A phenylalanine at the start of a helix, just after a short loop, was the landmark of the site on a HAD hydrolase-like protein from Lactobacillus. Variants of an antibody Fv directed at this site were compared in turn with the best design so far, the incumbent. All structures were computed, and the effect of each substitution was inferred from the predicted interface rather than measured.

Target sequence: MDGTLVDSERLYFQTRKEVLAKYGFDYQKSENNKLLATGFEPTLRYLQQKTGDKVLGQKIFDEALALFNEKRPKIPVF

Starting Fv: VH: QVQLVQSGAEVKKPGASVKVSCKAFGYTFTDSGIHWVRQAPGQGLEWVGWIAPNDGDTNYAQKFQGRVTMTRDTSISTAYMELSRLRSDDTAVYYCARFWYALWAFDIWGQGTMVTVSS VL: DIQMTQSPSSVSASVGDRVTIACRASESIGFVLNWYQQRPGKAPQLLIYAASKLQSGVPSRFSGSGSGTDFTLTINSLQPEDFATYYCQQRFLENATFGGGTKLEIK

A model of the two together, with the target as the first chain:
């Protein structure tokens, strides 16, 4: 049940959780579930509100994406 | 292997409702959002709304608020879009698309469902 | 709400030509701009995400650029399979506003 892309979504949740924990914040799957279909700005705003800091929220957002890209399995191109 | 497969074409009269299905294959259905987009003949793409399959949360374009209902059945990995009080200008191909938030994009699209509304 | 304006609405070009398509957002969307290709009778397919990143399997003759409000899609050395309609899309907000499309036709 899964392609590489599907498992990548779970990996992204886990990297976001890891980065938030680095800065002392908890992040639950139930929170991530509310963000699965929405856009970039509502997601960024959520993280900014959760941390209480616009700069930190942006930093966490960027770090999680970068860590995800570092960790994700290579997607076949052909 | 990853794909979205939609229900077949529908012909409806004005005032009726239509319910289009979108079945997911090859990925975990509850891990990604499903968006619905329509395209009237010869026209561009128009966003209808989204559903988050894990908890059923929805967001609809204001144009469709009150006429569209999006649901899902996670046991069969299927999303649904129902449009009520159909008018002739609802004639369009209706697409479902998987939103992958890591890309902020629709990476997989269904084949489309033609809905024709005529008297 | 964010309006996405594409130009031109259509363009005629020959195989081998270079084509540039513009997309303008009514408000800043940062880099959260996607390009889709739609061949006649087919569903759209993701071409470029995050303004400039190529989706897996997309030939390198496609490129995207821009940020904020002004974005471009460039196709170098057009191939027969590139004659299609191209749509930009913002995913900055909760909705997914599309541009009006640019139809690329063979000359």
């Amino acid at each position: 049940m899964d392609g590489t892309l599907v498992d990548s979504e779970r990996l992204y949740f886990q990297t976001r959780k890891e980065v938030l924990a680095k800065y002392g914040f908890d992040y639950q799957k139930s929170e991530n579930n509310k963000l699965l279909a929405t856009g970039f700005e509502p997601t960024l705003r959520y993280l900014q509100q959760k941390t209480g800091d616009k700069v930190l929220g942006q930093k966490i957002f960027d770090e999680a994406l970068a860590l995800f890209n570092e960790k994700r399995p290579k997607i076949p191109v052909f | 292997q990853v794909q979205l497969v939609q229900s077949g074409a529908e012909v409806k009269k004005p005032g009726a409702s239509v319910k289009v299905s979108c079945k997911a294959f090859g990925y975990t259905f509850t891990d990604s959002g499903i968006h619905w987009v329509r395209q009237a003949p010869g026209q561009g793409l128009e966003w209808v709304g989204w559903i988050a399959p894990n908890d059923g949360d929805t967001n609809y374009a204001q144009k469709f608020q009150g006429r569209v209902t999006m649901t899902r059945d996670t046991s069969i990995s299927t999303a649904y879009m129902e449009l009520s009080r159909l008018r002739s200008d609802d004639t369009a191909v209706y697409y479902c698309a998987r939103f992958w938030y890591a890309l902020w994009a629709f990476d997989i699209w269904g084949q489309g469902t033609m809905v024709t509304v005529s008297s | 709400d964010i309006q996405m304006t594409q130009s031109p609405s259509s363009v005629s070009a020959s195989v081998g030509d270079r084509v540039t398509i513009a997309c303008r957002a009514s408000e800043s969307i940062g880099f959260v701009l996607n390009w889709y290709q739609q061949r006649p009778g087919k569903a759209p397919q993701l071409l470029i995400y995050a303004a400039s990143k190529l989706q897996s399997g997309v030939p390198s003759r496609f490129s995207g650029s821009g940020s904020g409000t002004d974005f471009t899609l460039t196709i170098n050395s057009l191939q027969p399979e590139d004659f299609a309609t191209y749509y930009c899309q913002q995913r900055f907000l909760e909705n997914a506003t599309f541009g009006g499309g640019t139809k690329l036709e063979i000359k």

Residues were numbered sequentially along each chain. In the starting model, the light chain gathered around target Phe40, while the heavy chain covered target Leu36, the Ala37–Gly39 loop and the helix bearing Ser8, Glu9 and Tyr12.

## Trial 1: heavy-chain W100N

Heavy-chain W100N scored below the starting design. In CDR-H3, Trp100 had rested against target Ser8, Glu9 and Ile75. The variant could not be placed reliably, so its contacts were unknown, but in this sequence background the small amide apparently did not compensate for the lost indole.

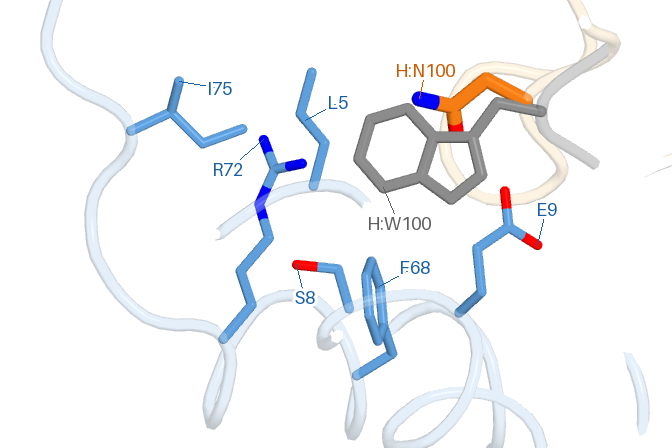
Heavy-chain W100N, laid onto the earlier pose, with the old side chain gray, the new one orange and target residues, including Ser8, Glu9 and Ile75, blue. The close-ups each come from a single predicted structure, whose polar contacts are dashed; the text goes by what most predictions agree on, which may be fewer bonds.

## Trial 2: heavy-chain A52I

With heavy-chain A52I, predicted affinity was higher, and the variant became the incumbent. Ala52 in CDR-H2 had only grazed target Asn33 and Ala37, whereas isoleucine packed against Lys34 and Ala37. The larger hydrophobic side chain probably filled space that a methyl group could not reach.

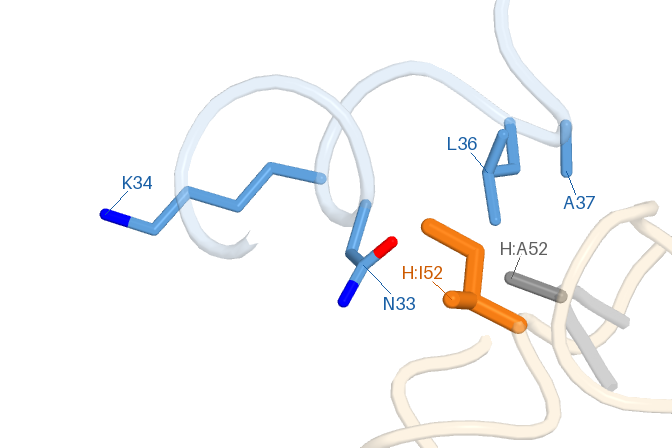
Heavy-chain A52I beside target Asn33, Lys34, Leu36 and Ala37.

## Trial 3: light-chain V32L and R91W

Light-chain V32L and R91W together came out far behind in the prediction. Val32 in CDR-L1 had lain against target Phe40, and Arg91 in CDR-L3 had hydrogen-bonded to the backbone of target Ala37, Thr38 and Phe40. No dependable complex emerged. Crowding was a plausible cause, although neither substitution could be singled out.

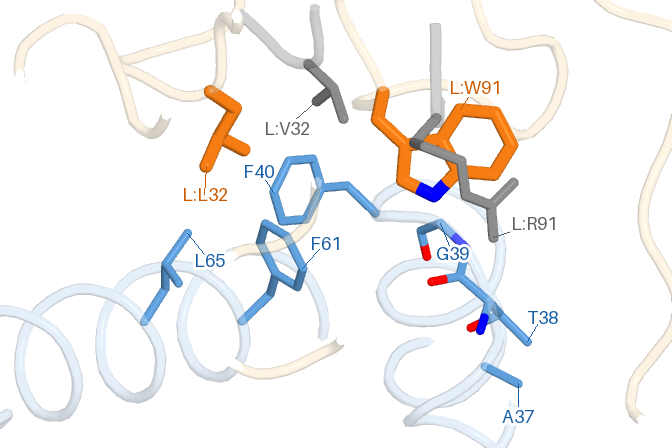
Light-chain V32L and R91W near target Ala37, Thr38 and Phe40.

## Trial 4: light-chain S56K

Light-chain S56K left predicted affinity essentially unchanged and was not kept. Serine and lysine at this CDR-L2 position both contacted target Ile75, which offered no partner for a charge. A hydrogen bond gained between heavy-chain Ser32 and target Glu9 brought no evident advantage.

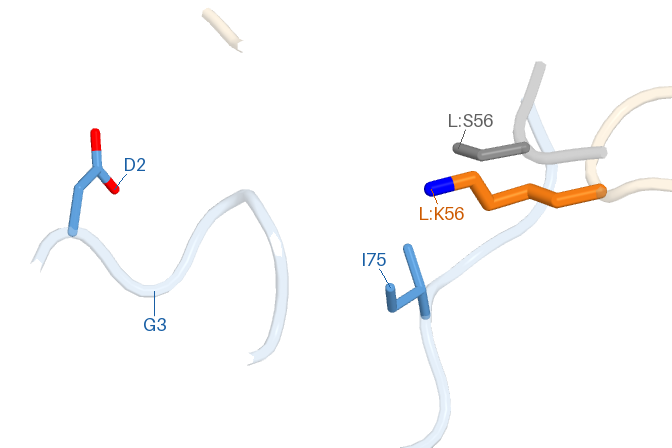
Light-chain S56K with target Asp2, Gly3 and Ile75.

## Trial 5: heavy-chain F99V and light-chain F31I

The pairing of heavy-chain F99V with light-chain F31I scored level with the incumbent, which stayed. Heavy-chain Phe99 had covered target Leu36, Ala37 and Thr38, but valine only brushed the surface, and light-chain residue 31 lost its hold on target Phe40. Heavy-chain Gly33 and Ala102 also lost contacts with target Leu36 and Phe68, respectively. New packing of heavy-chain Leu103 against target Phe40 may have compensated in part.

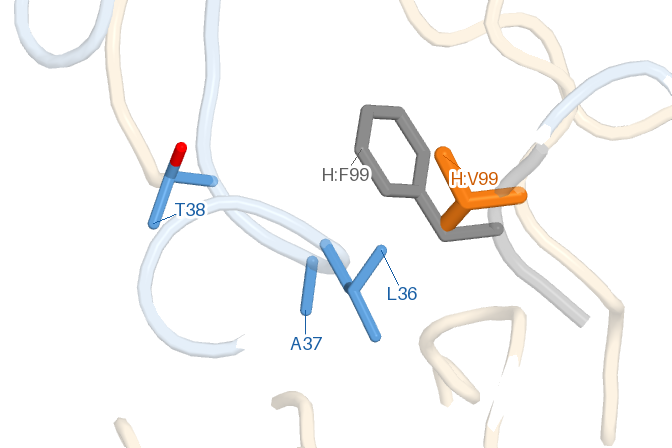
Heavy-chain F99V beside target Leu36, Ala37 and Thr38.

## Trial 6: heavy-chain G26D

Heavy-chain G26D made no appreciable difference to the prediction and was set aside. Neither glycine nor aspartate at this CDR-H1 position made persistent contact with the target, consistent with a location outside the interface.

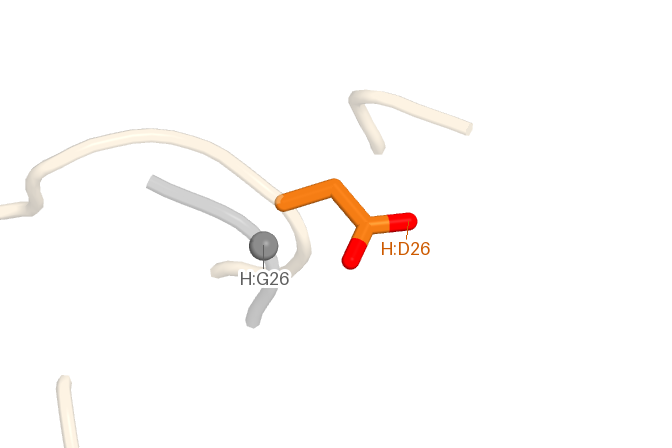
Heavy-chain G26D, with no target residue close enough to be drawn.

## Trial 7: heavy-chain I52M and light-chain V32A

A variant carrying heavy-chain I52M and light-chain V32A was predicted to bind much more weakly. The isoleucine had packed against target Lys34 and Ala37, and the valine against target Phe40; their replacements could not be located with confidence. Exchanging two β-branched side chains for a flexible one and a shorter one may have loosened either patch or both.

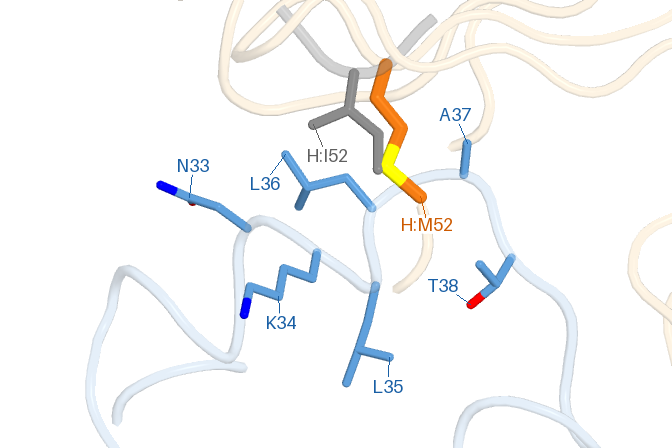
Heavy-chain I52M along target Asn33 to Thr38.

## Trial 8: heavy-chain W50V and A102Y

Heavy-chain W50V with A102Y scored far below the incumbent. Trp50 in CDR-H2 had lain over target Ala37 and Thr38, and Ala102 in CDR-H3 against target Tyr12 and Phe68. The variant had no reliable binding orientation. Lost aromatic surface at the first position or excess bulk at the second could have been responsible.

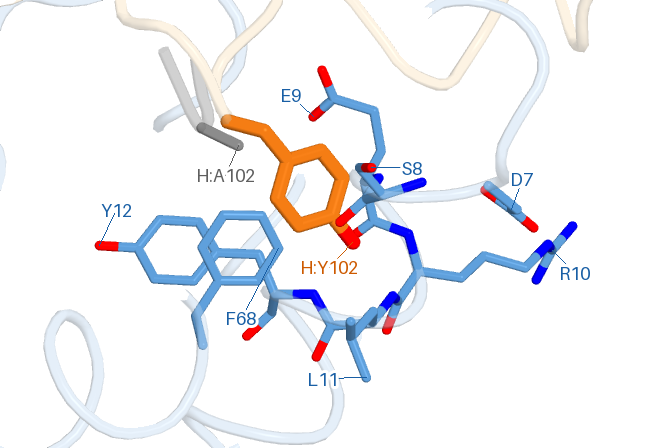
Heavy-chain A102Y, laid onto the earlier pose, near target Ser8, Glu9, Tyr12 and Phe68.

## Trial 9: heavy-chain W104M

Predicted affinity was about the same after heavy-chain W104M, and tryptophan was retained. Trp104 in CDR-H3 had contacted target Gly39, Phe40, Thr43 and Phe61, of which methionine kept the first two. Hydrophobic coverage of that pair appeared sufficient.

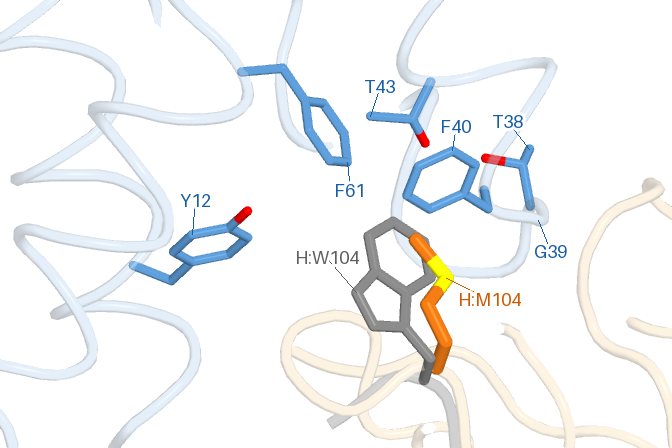
Heavy-chain W104M among target Gly39, Phe40, Thr43 and Phe61.

## Trial 10: heavy-chain G33A

Heavy-chain G33A was expected to reduce affinity sharply. Gly33 in CDR-H1 had formed a backbone-to-backbone hydrogen bond with target Leu36, and the alanine variant yielded no trustworthy complex. So close an approach may have left no room for a methyl group, or required a conformation favored by glycine.

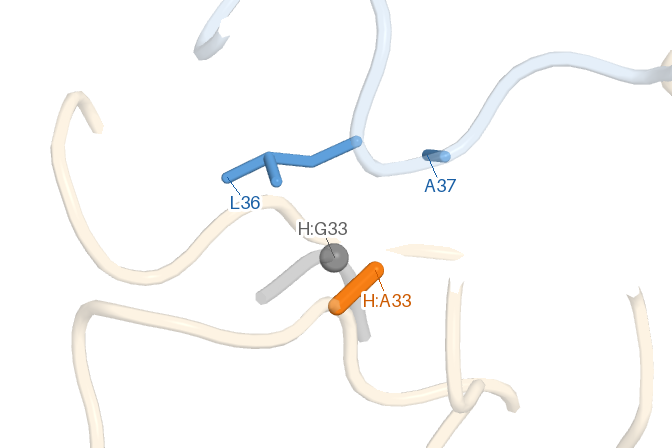
Heavy-chain G33A beside target Leu36 and Ala37.

## Trial 11: light-chain G30R and L93S

Light-chain G30R and L93S came out ahead in the prediction, and both were carried forward. Gly30 in CDR-L1 had made no lasting contact, whereas arginine lay against target Phe40. In CDR-L3, Leu93 and Ser93 alike only skimmed the target around Gly39 and Pro42. Arginine's long chain and flat, cationic end suited an aromatic partner and offered the more visible explanation, but the substitutions were not tested separately.

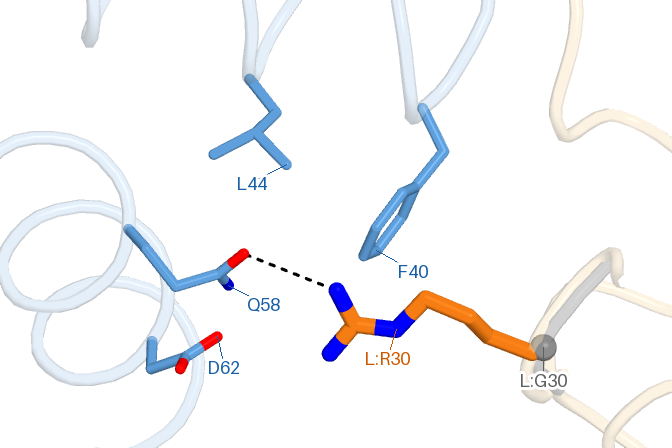
Light-chain G30R with target Phe40, Leu44, Gln58 and Asp62.

## Trial 12: light-chain S56M

Light-chain S56M scored on a par with the incumbent and was not adopted. A glancing contact with target Ile75 gave way to equally faint ones with target Met1 and Thr4. As with lysine, this peripheral position seemed to contribute little.

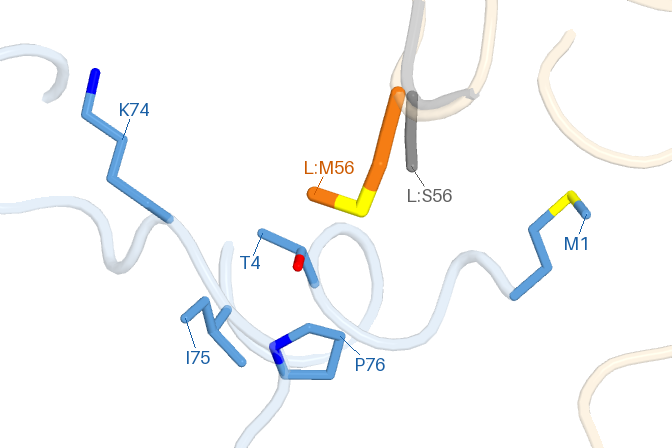
Light-chain S56M near target Met1, Thr4 and Ile75.

## Trial 13: light-chain R91S

The light-chain R91S variant was predicted to bind more tightly and replaced the incumbent. Serine gave up arginine's hydrogen bonds to the backbone of target Ala37 and Thr38 but preserved the main-chain bond with Phe40. Meanwhile, heavy-chain Phe99 gained packing against target Gly39, and heavy-chain Tyr101 against target Asn32. The smaller residue may have let CDR-H3 settle closer, a reading compatible with crowding by tryptophan in trial 3.

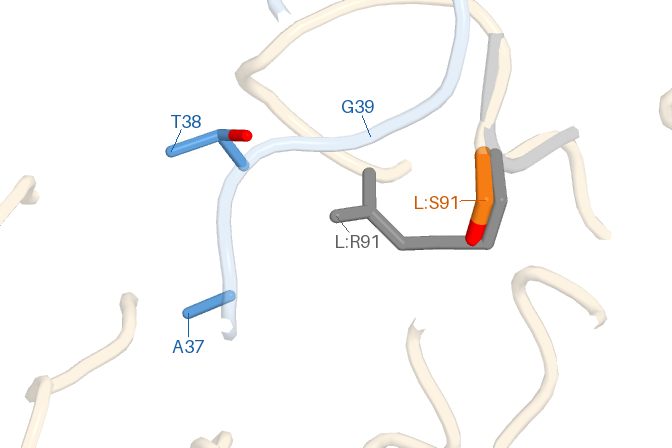
Light-chain R91S beside target Ala37, Thr38 and Gly39.

## Trial 14: heavy-chain W50I

Predicted affinity was much lower with heavy-chain W50I. Trp50 had packed against target Ala37 and Thr38 and hydrogen-bonded to the Ala37 backbone; isoleucine retained only the Ala37 packing. Heavy-chain Gly33 and His35 lost their bonds to the target backbone, and heavy-chain Phe99 its contact with target Gly39. A new hydrogen bond between heavy-chain Thr28 and target Arg10 did not compensate. The indole thus appeared to help seat the whole target loop.

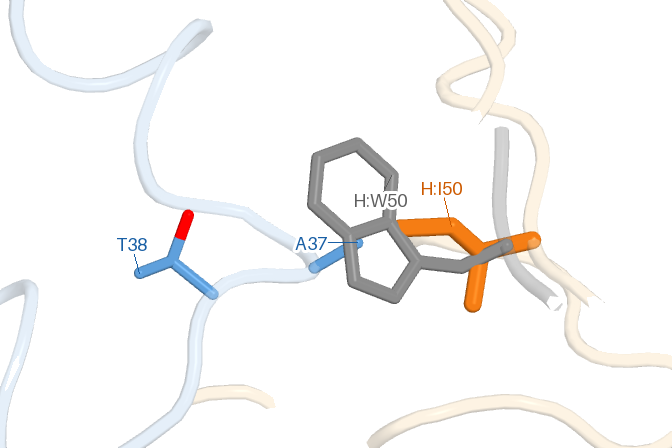
Heavy-chain W50I with target Ala37 and Thr38.

## Trial 15: heavy-chain T30F

Heavy-chain T30F came out about even in the prediction, leaving the incumbent in place. Thr30 in CDR-H1 had lightly touched target Asn33 and Leu36, and phenylalanine merely grazed Leu36. Heavy-chain Asn54 gained a hydrogen bond to target Asn33 while heavy-chain Phe99 lost its packing against target Gly39, changes that may have offset each other.

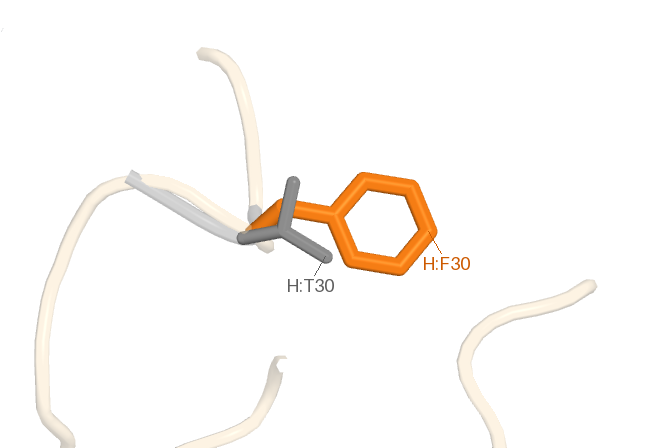
Heavy-chain T30F, with no target residue near enough to be shown.

## Trial 16: heavy-chain W100N

Heavy-chain W100N, made in the current incumbent, was expected to enhance affinity and was kept. Tryptophan had packed against target Ser8 and Glu9 and hydrogen-bonded to Glu9; asparagine bonded to Ser8 and still rested on Glu9. Heavy-chain Ser32 gained a hydrogen bond to target Glu9, heavy-chain Ala102 met target Ser8, and heavy-chain Tyr101 exchanged packing against target Asn32 for Arg16.

The same substitution had scored below the starting design in trial 1. The four substitutions accepted since then may have secured the complex enough for a small polar residue to fit this helix to advantage, although which of them mattered was unresolved.

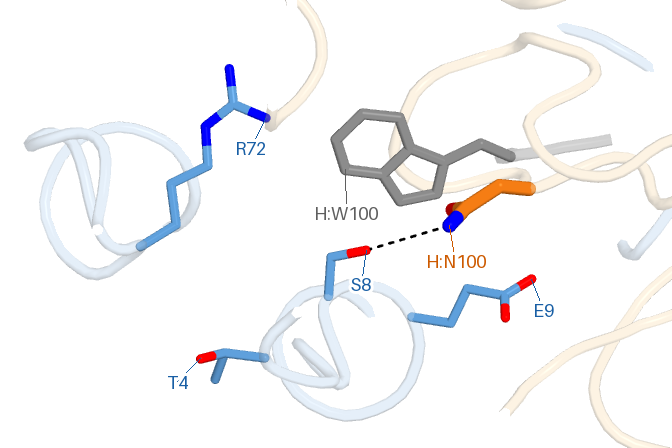
Heavy-chain W100N among target Thr4, Ser8, Glu9 and Arg72.

## Trial 17: heavy-chain G33F

Heavy-chain G33F fell far behind in the prediction. Glycine's main-chain hydrogen bond with target Leu36 had been present in the incumbent, but the variant's placement was too uncertain to assign contacts. Taken with the alanine result, this suggested little tolerance for any side chain here.

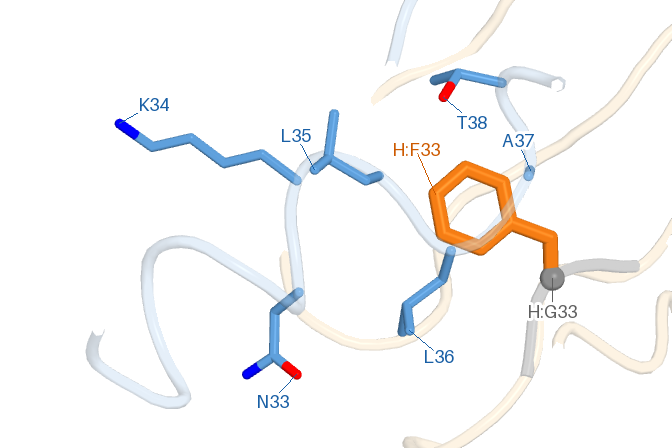
Heavy-chain G33F, laid onto the earlier pose, along target Asn33 to Thr38.

## Trial 18: light-chain S93W

Light-chain S93W lowered predicted affinity and was not retained. Serine had only brushed target Thr38, Gly39 and Pro42, whereas tryptophan packed against Glu41. However, heavy-chain Trp50 lost its hydrogen bond to target Ala37, and heavy-chain Phe99 its packing against target Leu36. The added bulk may have shifted the Fv away from these central contacts.

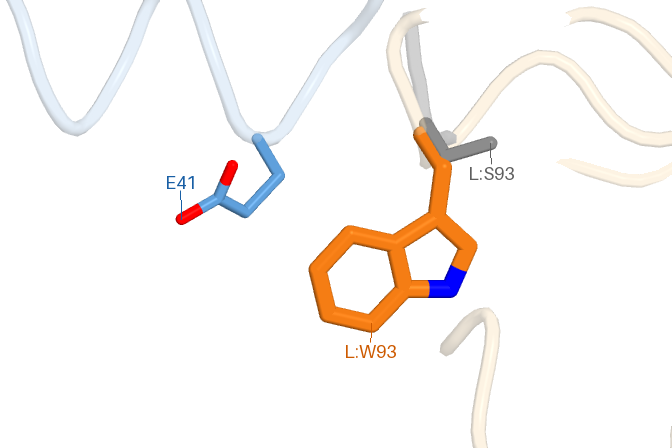
Light-chain S93W beside target Glu41.

## The final design

The variant from trial 16 was the best overall. It carried heavy-chain A52I and W100N with light-chain G30R, R91S and L93S, scored far above the starting design, and had a confidently predicted interface.

Final Fv: VH: QVQLVQSGAEVKKPGASVKVSCKAFGYTFTDSGIHWVRQAPGQGLEWVGWIIPNDGDTNYAQKFQGRVTMTRDTSISTAYMELSRLRSDDTAVYYCARFNYALWAFDIWGQGTMVTVSS VL: DIQMTQSPSSVSASVGDRVTIACRASESIRFVLNWYQQRPGKAPQLLIYAASKLQSGVPSRFSGSGSGTDFTLTINSLQPEDFATYYCQQSFSENATFGGGTKLEIK

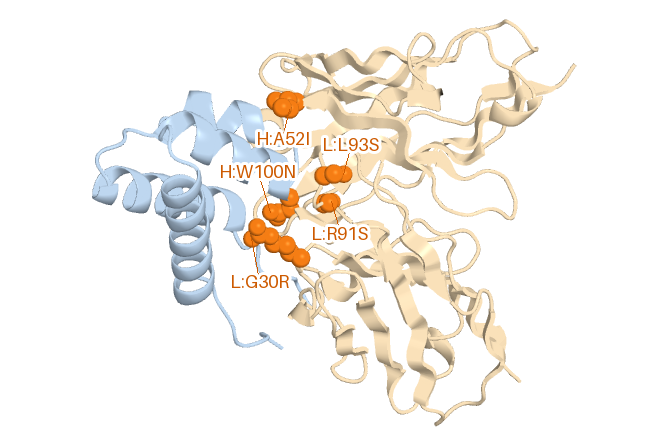
The whole final complex, with the target pale blue, the binder pale orange and side chains that differ from the start as orange spheres.

## What the predictions favored

Along target Leu36 to Gly39, the predictions favored close recognition of the backbone by heavy-chain Gly33, His35 and Trp50, with a branched hydrophobic residue, Ile52, alongside. Around target Phe40, they favored packing by light-chain Arg30, Phe31 and Val32 and a sizeable hydrophobic residue, tryptophan or methionine, at heavy-chain position 104. Light-chain Ser91 and Phe92 supplied main-chain hydrogen bonds there, and small side chains were preferred at light-chain positions 91 and 93.

At the target helix bearing Ser8 and Glu9, heavy-chain Tyr101 and Ala102 provided much of the modelled packing, and a small polar residue at heavy-chain position 100 was favored only in the later background. Heavy-chain His35 and Tyr101 and light-chain Phe92 were never varied, so their roles rested on contacts alone. Substitutions at heavy-chain positions 26 and 30 and light-chain position 56 made little difference.

The predictions argued against adding a side chain at heavy-chain position 33, replacing heavy-chain Trp50 with an aliphatic residue, or placing a large aromatic group at light-chain position 93. On the weaker evidence of paired substitutions, they also disfavored altering light-chain Val32, methionine at heavy-chain position 52, and bulky rings at light-chain position 91 or heavy-chain position 102.